# Recognition of a Bradyrhizobium DUF892 protein by a minibinder

The target was a DUF892 family protein from Bradyrhizobium, possibly a single domain of it.

Target sequence: MKDLQKHLKKLRTDAAECKLISDLATDLEKRELFARLTDHLSVLASEVERAISAKVSQHGDGAIKTVARCSRIGSGFTTAALM

Starting binder: PRMLRRILRTTQAIIRLTRGMLRRLSPGDGIYKRAARRTLRHQQALARVVRRLIREAERAAAANNN

The two are predicted to dock like this:
């Protein structure tokens, strides 16, 4: 389980770097390529986060219903970093 | 293991995308190639971990009666 958390951190870092590269790219082709990569990395980060949360919440299949709480903790720290 | 298989599928899609990017990037695109290679390495490592976790889950299910 610690391996997934380490990879989640890497995923978030890679997504942020690819987004910055896409935002700064002057070539439309490179901008599009890194925007697609950023999108896929963001989706994967969400999938990994859910898997980690599901393991923690073994009794709660309703982990989705507590998204607001997860959003406050998980998304809050990430969203605050992005402004 | 449904969640793990979804993660693996997404990781494999990123690996395929990143390899395609490296083929399209010119030798002069060093910054872009370096970022894509770093991402590819991280994805390959994650894929290995996820494959291991899936295999362990399947093995545990198969062996619970033996």
């Amino acid at each position: 389980m610690k391996d997934l958390q380490k990879h989640l951190k890497k995923l978030r870092t890679d997504a942020a770097e690819c987004k910055l590269i896409s935002d700064l790219a002057t070539d439309l082709e490179k901008r599009e390529l890194f925007a697609r990569l950023t999108d896929h990395l963001s989706v994967l980060a969400s999938e990994v986060e859910r898997a980690i949360s599901a393991k923690v919440s073994q009794h709660g299949d309703g982990a989705i219903k507590t998204v607001a709480r997860c959003s406050r903790i998980g998304s809050g720290f990430t969203t605050a970093a992005l402004m | 293991p449904r969640m793990l298989r979804r993660i693996l599928r997404t990781t494999q899609a990123i690996i395929r995308l990143t390899r395609g990017m490296l083929r399209r990037l010119s030798p002069g695109d060093g910054i872009y190639k370096r970022a894509a290679r770093r991402t590819l390495r991280h994805q390959q490592a994650l894929a290995r971990v996820v494959r291991r976790l899936i295999r362990e889950a399947e093995r545990a299910a198969a062996a619970n009666n033996n």

All structures and binding effects described here were computed, and only experiments could confirm them.

## The two helices around the target's L44

The first candidate carried T39→W, A45→S and L46→Y. In the starting binder, the initial reference, T39 lay against the target's L37 and L41, A45 grazed H7, and L46 touched H7 and L44. The predicted effect was negative. W39 spread from the target's D14 to L37 but left L41, Y46 kept only H7, and S45 made no stable contact. Giving up nonpolar partners may have outweighed the tryptophan's reach.

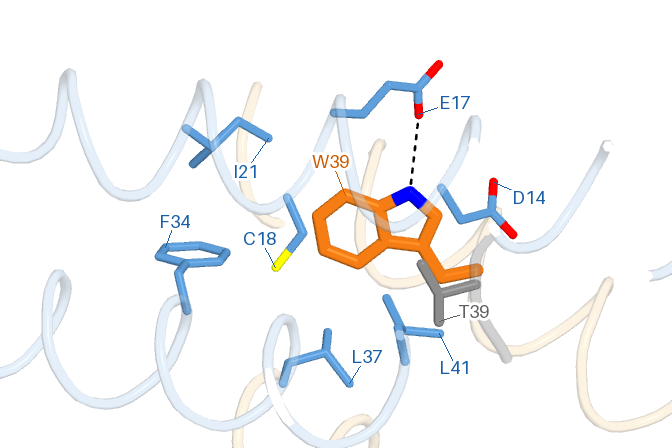
T39→W beside target residues D14, E17, C18, I21, F34, L37 and L41, with the old side chain gray, the new one orange and the target blue. The close-ups each come from a single predicted structure, whose polar contacts are dashed; a bond that most other predictions lack is treated as absent in the text.

Next came I7→W, Y32→L and Q43→F. I7 had rested on the target's L44, E47 and V48, and Y32 on I21, K30 and F34, while Q43 skimmed L11, L41 and L44. The predicted effect was strongly negative. No reliable binding arrangement emerged, so contacts could not explain it.

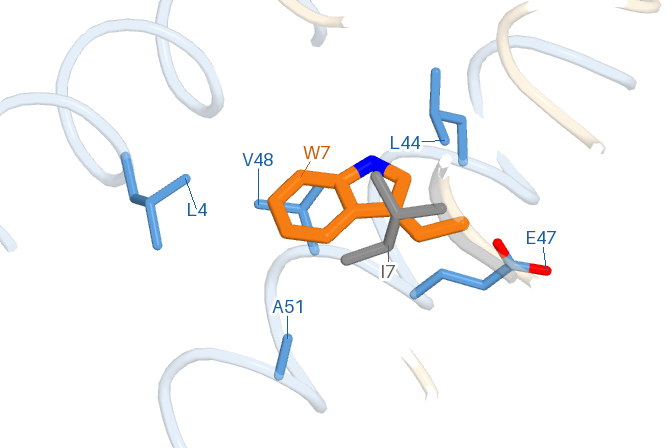
I7→W with the target's L44, E47 and V48.

R6→V, I7→L, L46→S and V49→A changed residues that met, respectively, the target's E47, the patch around V48, H7 and L44, and D3. Together they had a negative predicted effect. V6 still reached E47, but L7 and S46 both lost L44 and A49 lost D3, suggesting thinner packing.

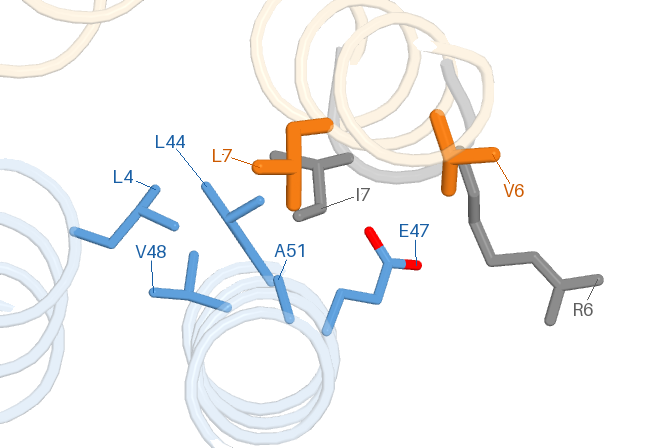
I7→L and R6→V near the target's L44, E47 and V48.

## Helix 1 and the neighboring face of helix 2

Another candidate combined T11→I, L17→F and R24→A. T11 had brushed the target's L44, L17 had covered R36 and L37, and R24 had skirted E29. The predicted effect was positive, and this became the reference. I11 settled on L44 as the binder's I7 and L46 left it, F17 added the target's L33 and H40, and A24 sat free. Broader nonpolar coverage probably helped.

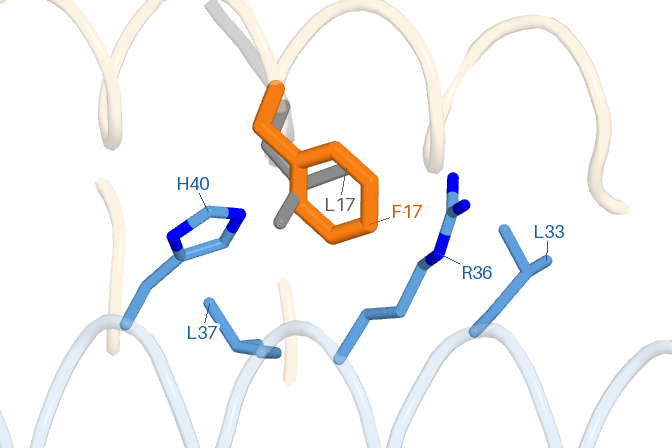
L17→F among the target's L33, R36, L37 and H40.

I14→T, T18→L, K33→L and L46→F followed. I14 had touched the target's H40, L41 and L44, T18 had grazed L37, K33 had no partner, and L46 now lay on H7 and L11. With a positive predicted effect, this candidate took over as the reference. F46 spanned the target's L4, H7, L44 and V48, and L18 engaged L37, while T14 kept only H40 and the binder's L33 stayed unengaged. The larger hydrophobic groups plausibly compensated for the smaller threonine.

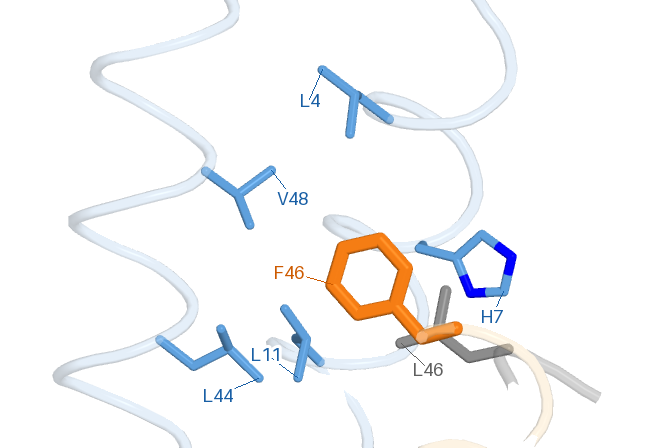
L46→F with the target's L4, H7, L11, L44 and V48.

R2→L, A24→Y and Q43→W altered residues that made little contact: none for R2, the target's E29 and L33 for A24, and L11, L41 and L44 for Q43. The effect was predicted to be strongly negative. Y24 hydrogen-bonded to E29 and W43 pressed on all of Q43's neighbors, but the binder's T39 lost L37 and L41. The added bulk may have displaced existing packing.

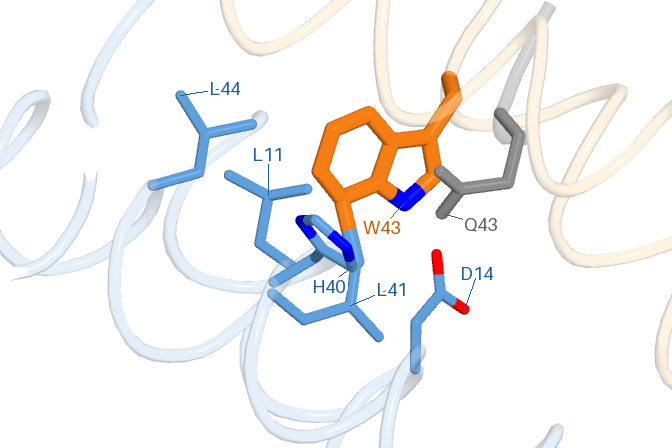
Q43→W near the target's L11, L41 and L44.

## The loop and its flanking contacts

One candidate joined M21→L, L25→I, T39→S and F46→Y. M21 had lain across the target's L33, F34 and L37, and L25 against K30; T39 and F46 held the contacts described above. A large negative effect was predicted. L21 lost L37, I25 moved to F34, S39 hardly reached the target, and Y46 touched only H7 and L11. Several hydrophobic contacts apparently loosened together.

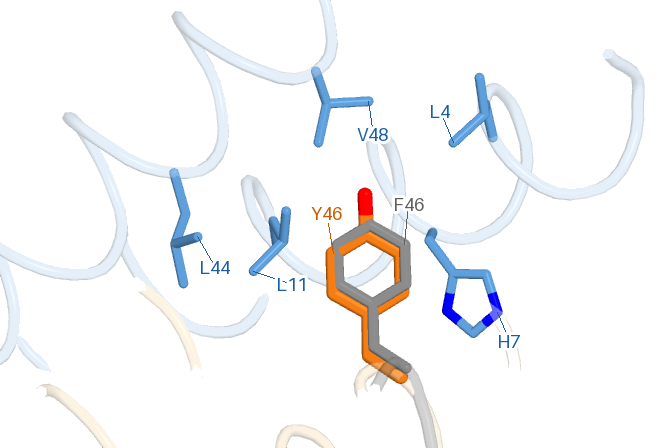
F46→Y beside the target's L4, H7, L11, L44 and V48.

M21→Q and L25→K changed just the residues covering the target's K30, L33, F34 and L37. The predicted effect was sharply negative. K25 formed a salt bridge with E29, but Q21 retained only L33. An exposed ion pair was probably poor compensation for uncovering nonpolar surface.

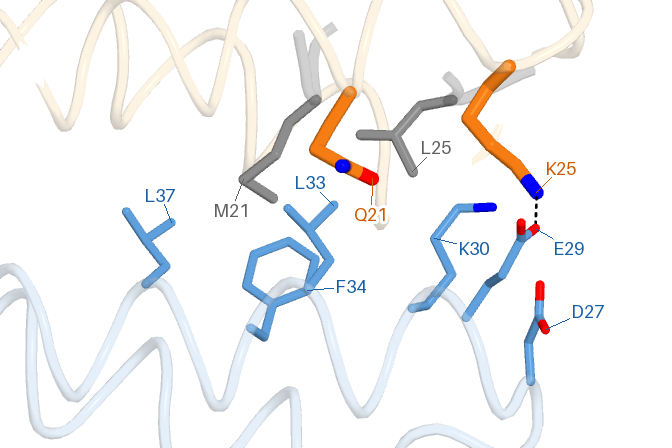
M21→Q and L25→K with the target's E29, K30, L33, F34 and L37.

M3→L and F17→Y replaced the methionine on the target's R50, A51 and A54 and the ring between L33 and H40. The predicted effect was neutral, and the reference stood. L3 kept only A51, while Y17 preserved most of the ring's packing and hydrogen-bonded to the backbone of the target's L33. Either both were tolerated or their effects cancelled.

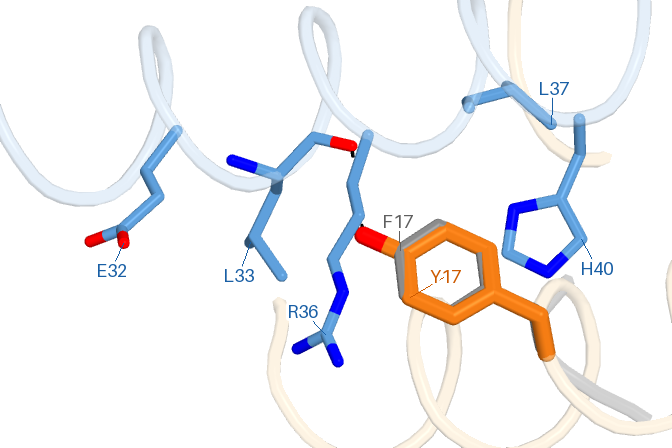
F17→Y among the target's L33, R36, L37 and H40.

L25→F and R38→E involved the loop's contact with the target's K30 and a salt bridge to E17. Here the predicted effect was negative. F25 added the target's L33 and F34, but E38 had no partner. Replacing an attraction to E17 with a like charge was a plausible cost.

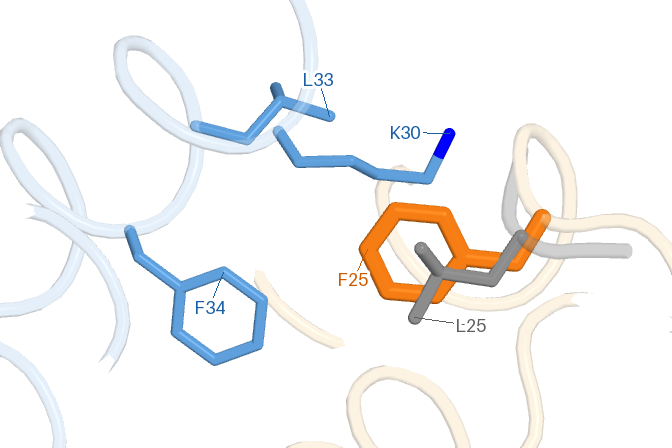
L25→F against the target's K30, L33 and F34.

## Side-chain shape along the helical faces

In T10→L, M21→F and V49→Y, the outgoing threonine had touched the target's L44 and hydrogen-bonded to E47, the methionine had covered L33, F34 and L37, and the valine had met D3. The predicted effect was heavily negative. Y49 reached further, to L4 and H7, but L10 could not supply the hydrogen bond and F21 missed L37. The binder's F46 also lost L4 and L44, hinting at a shifted fit.

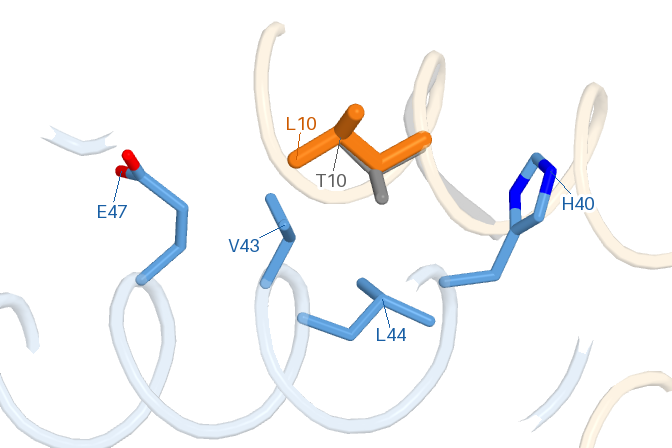
T10→L near the target's H40, V43, L44 and E47.

F17→L, T39→I and F46→L changed the ring near the target's H40, the threonine on L37 and L41, and the ring spanning L4 to V48. This combination had a negative predicted effect. L17 lost the target's L33, L46 lost L4 and V48, and I39 exchanged L37 for D14. The leucines seemed too short to replace the rings.

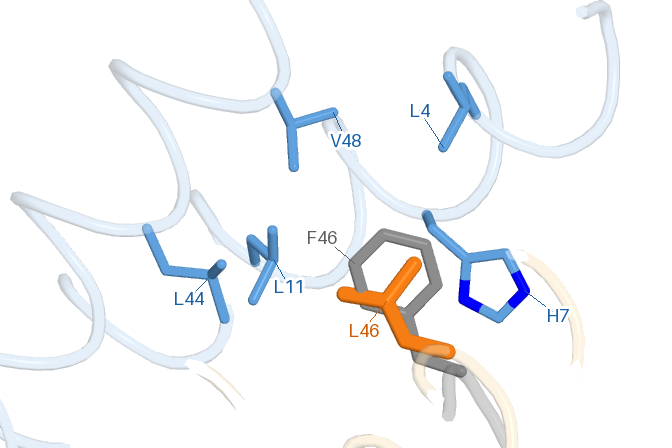
F46→L with the target's L4, H7, L11, L44 and V48.

F17→M, Y32→R, A45→S and N64→F came next. F17 had covered the target's L33, R36, L37 and H40, Y32 had touched I21, K30 and F34, A45 had grazed H7, and N64 had no partner. The predicted effect was negative by a wide margin. M17 lost L33, and R32 brought positive charge close to K30, likely causing repulsion. S45 and F64 added no contact.

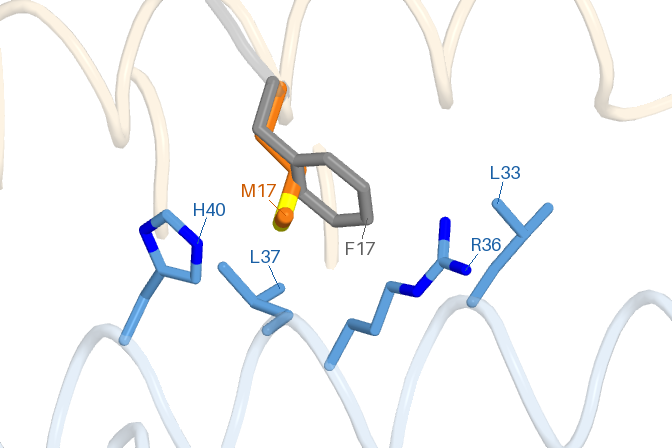
F17→M beside the target's L33, R36, L37 and H40.

A further candidate carried I11→Y, H42→R, F46→W and L53→F. I11 had rested on the target's L44, H42 had hydrogen-bonded to D14, F46 had bridged L4, H7, L44 and V48, and L53 had brushed L4. The prediction was a strongly negative effect. R42 formed salt bridges with D14 and E17, Y11 added the target's L11, and F53 engaged L4, yet W46 kept only H7. The larger ring may not have fitted.

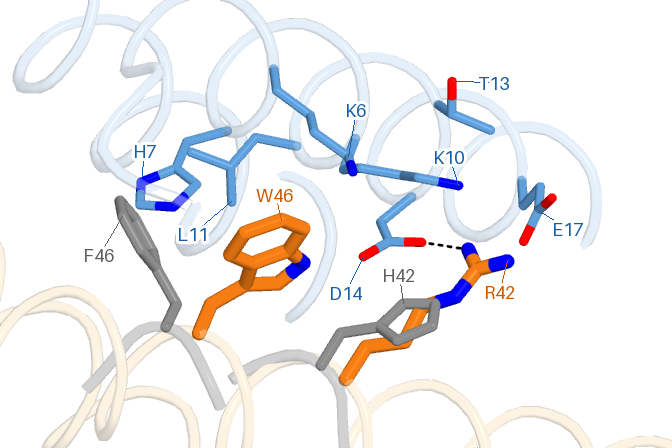
F46→W and H42→R with the target's H7, L11, D14 and E17.

P1→S and T39→I paired a terminal residue that had no target contact with the threonine on the target's L37 and L41. The predicted effect was positive, making this the new reference. S1 remained free, and I39 lay against D14 and L41. Better nonpolar packing at L41 was a possible reason, though neither mutation was tested alone. The earlier candidate containing I39 may have suffered from its two leucine substitutions.

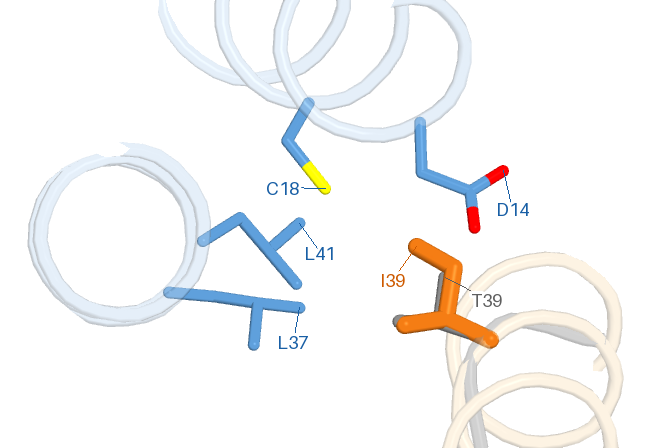
T39→I among the target's D14, C18, L37 and L41.

I7→V, I11→L and I39→H replaced isoleucines touching, respectively, the target's E47 and V48, L44, and D14 and L41. The predicted effect proved negative. V7 and L11 kept their partners, but H39 traded L41 for C18, and the binder's F46 lost L44. The polar ring probably suited this site less well.

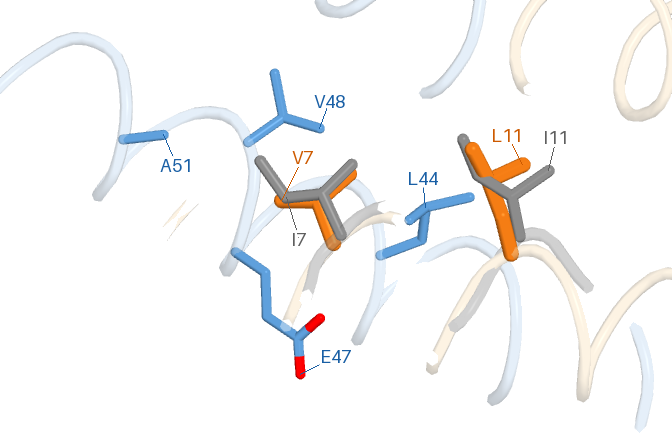
I7→V and I11→L near the target's L44, E47 and V48.

R6→M, A24→L and A45→R changed an arginine now salt-bridged to the target's E47 and alanines grazing E29 and H7. The predicted effect was essentially nil, leaving the reference in place. M6 touched E47 without the bridge, L24 reached the target's L33, and R45 approached the like-charged K10. Extra packing may have offset poorer electrostatics.

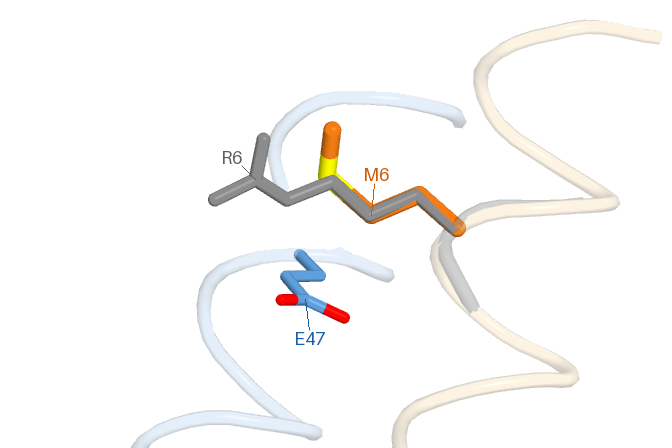
R6→M beside the target's E47.

## The assembled interface

The best design carried P1→S, T11→I, I14→T, L17→F, T18→L, R24→A, K33→L, T39→I and L46→F. Its interface was modelled with confidence, and the predicted effect relative to the start was strongly positive.

Final binder: SRMLRRILRTIQATIRFLRGMLRALSPGDGIYLRAARRILRHQQAFARVVRRLIREAERAAAANNN

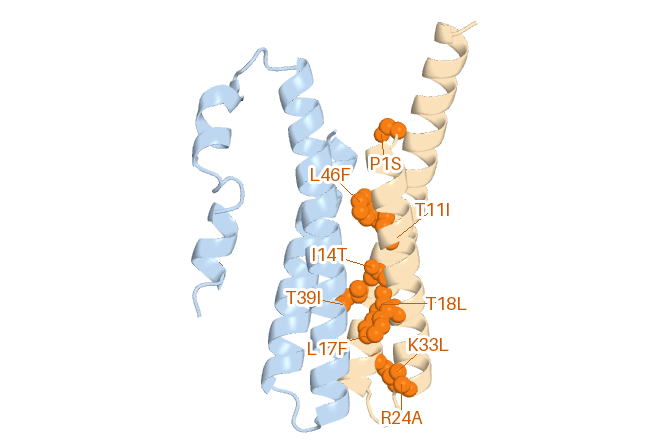
The final complex, with the target pale blue, the binder pale orange and the side chains that differ from the start as orange spheres.

Because mutations came in groups, individual preferences remained inferences. The predictions favored a hydrophobic core on the binder: phenylalanine at 46 between the target's L4, H7, L44 and V48; phenylalanine or tyrosine at 17 against R36, L37 and H40; and methionine at 21 across L33, F34 and L37. Isoleucines at 7, 11 and 39 and leucine at 18 filled in around it, with Y32 covering the target's I21 and F34.

Around that core, the favored designs kept hydrogen bonds from the binder's T10 and H42 to the target's E47 and D14, and salt bridges from D29, R38 and R52 to the target's K30, E17 and D3. The predictions disfavored candidates that introduced tryptophan, put a polar side chain at 21 or a hydroxyl at 46, or placed like charges near the target's E17 or K30. New contacts generally failed to pay when established hydrophobic packing was lost.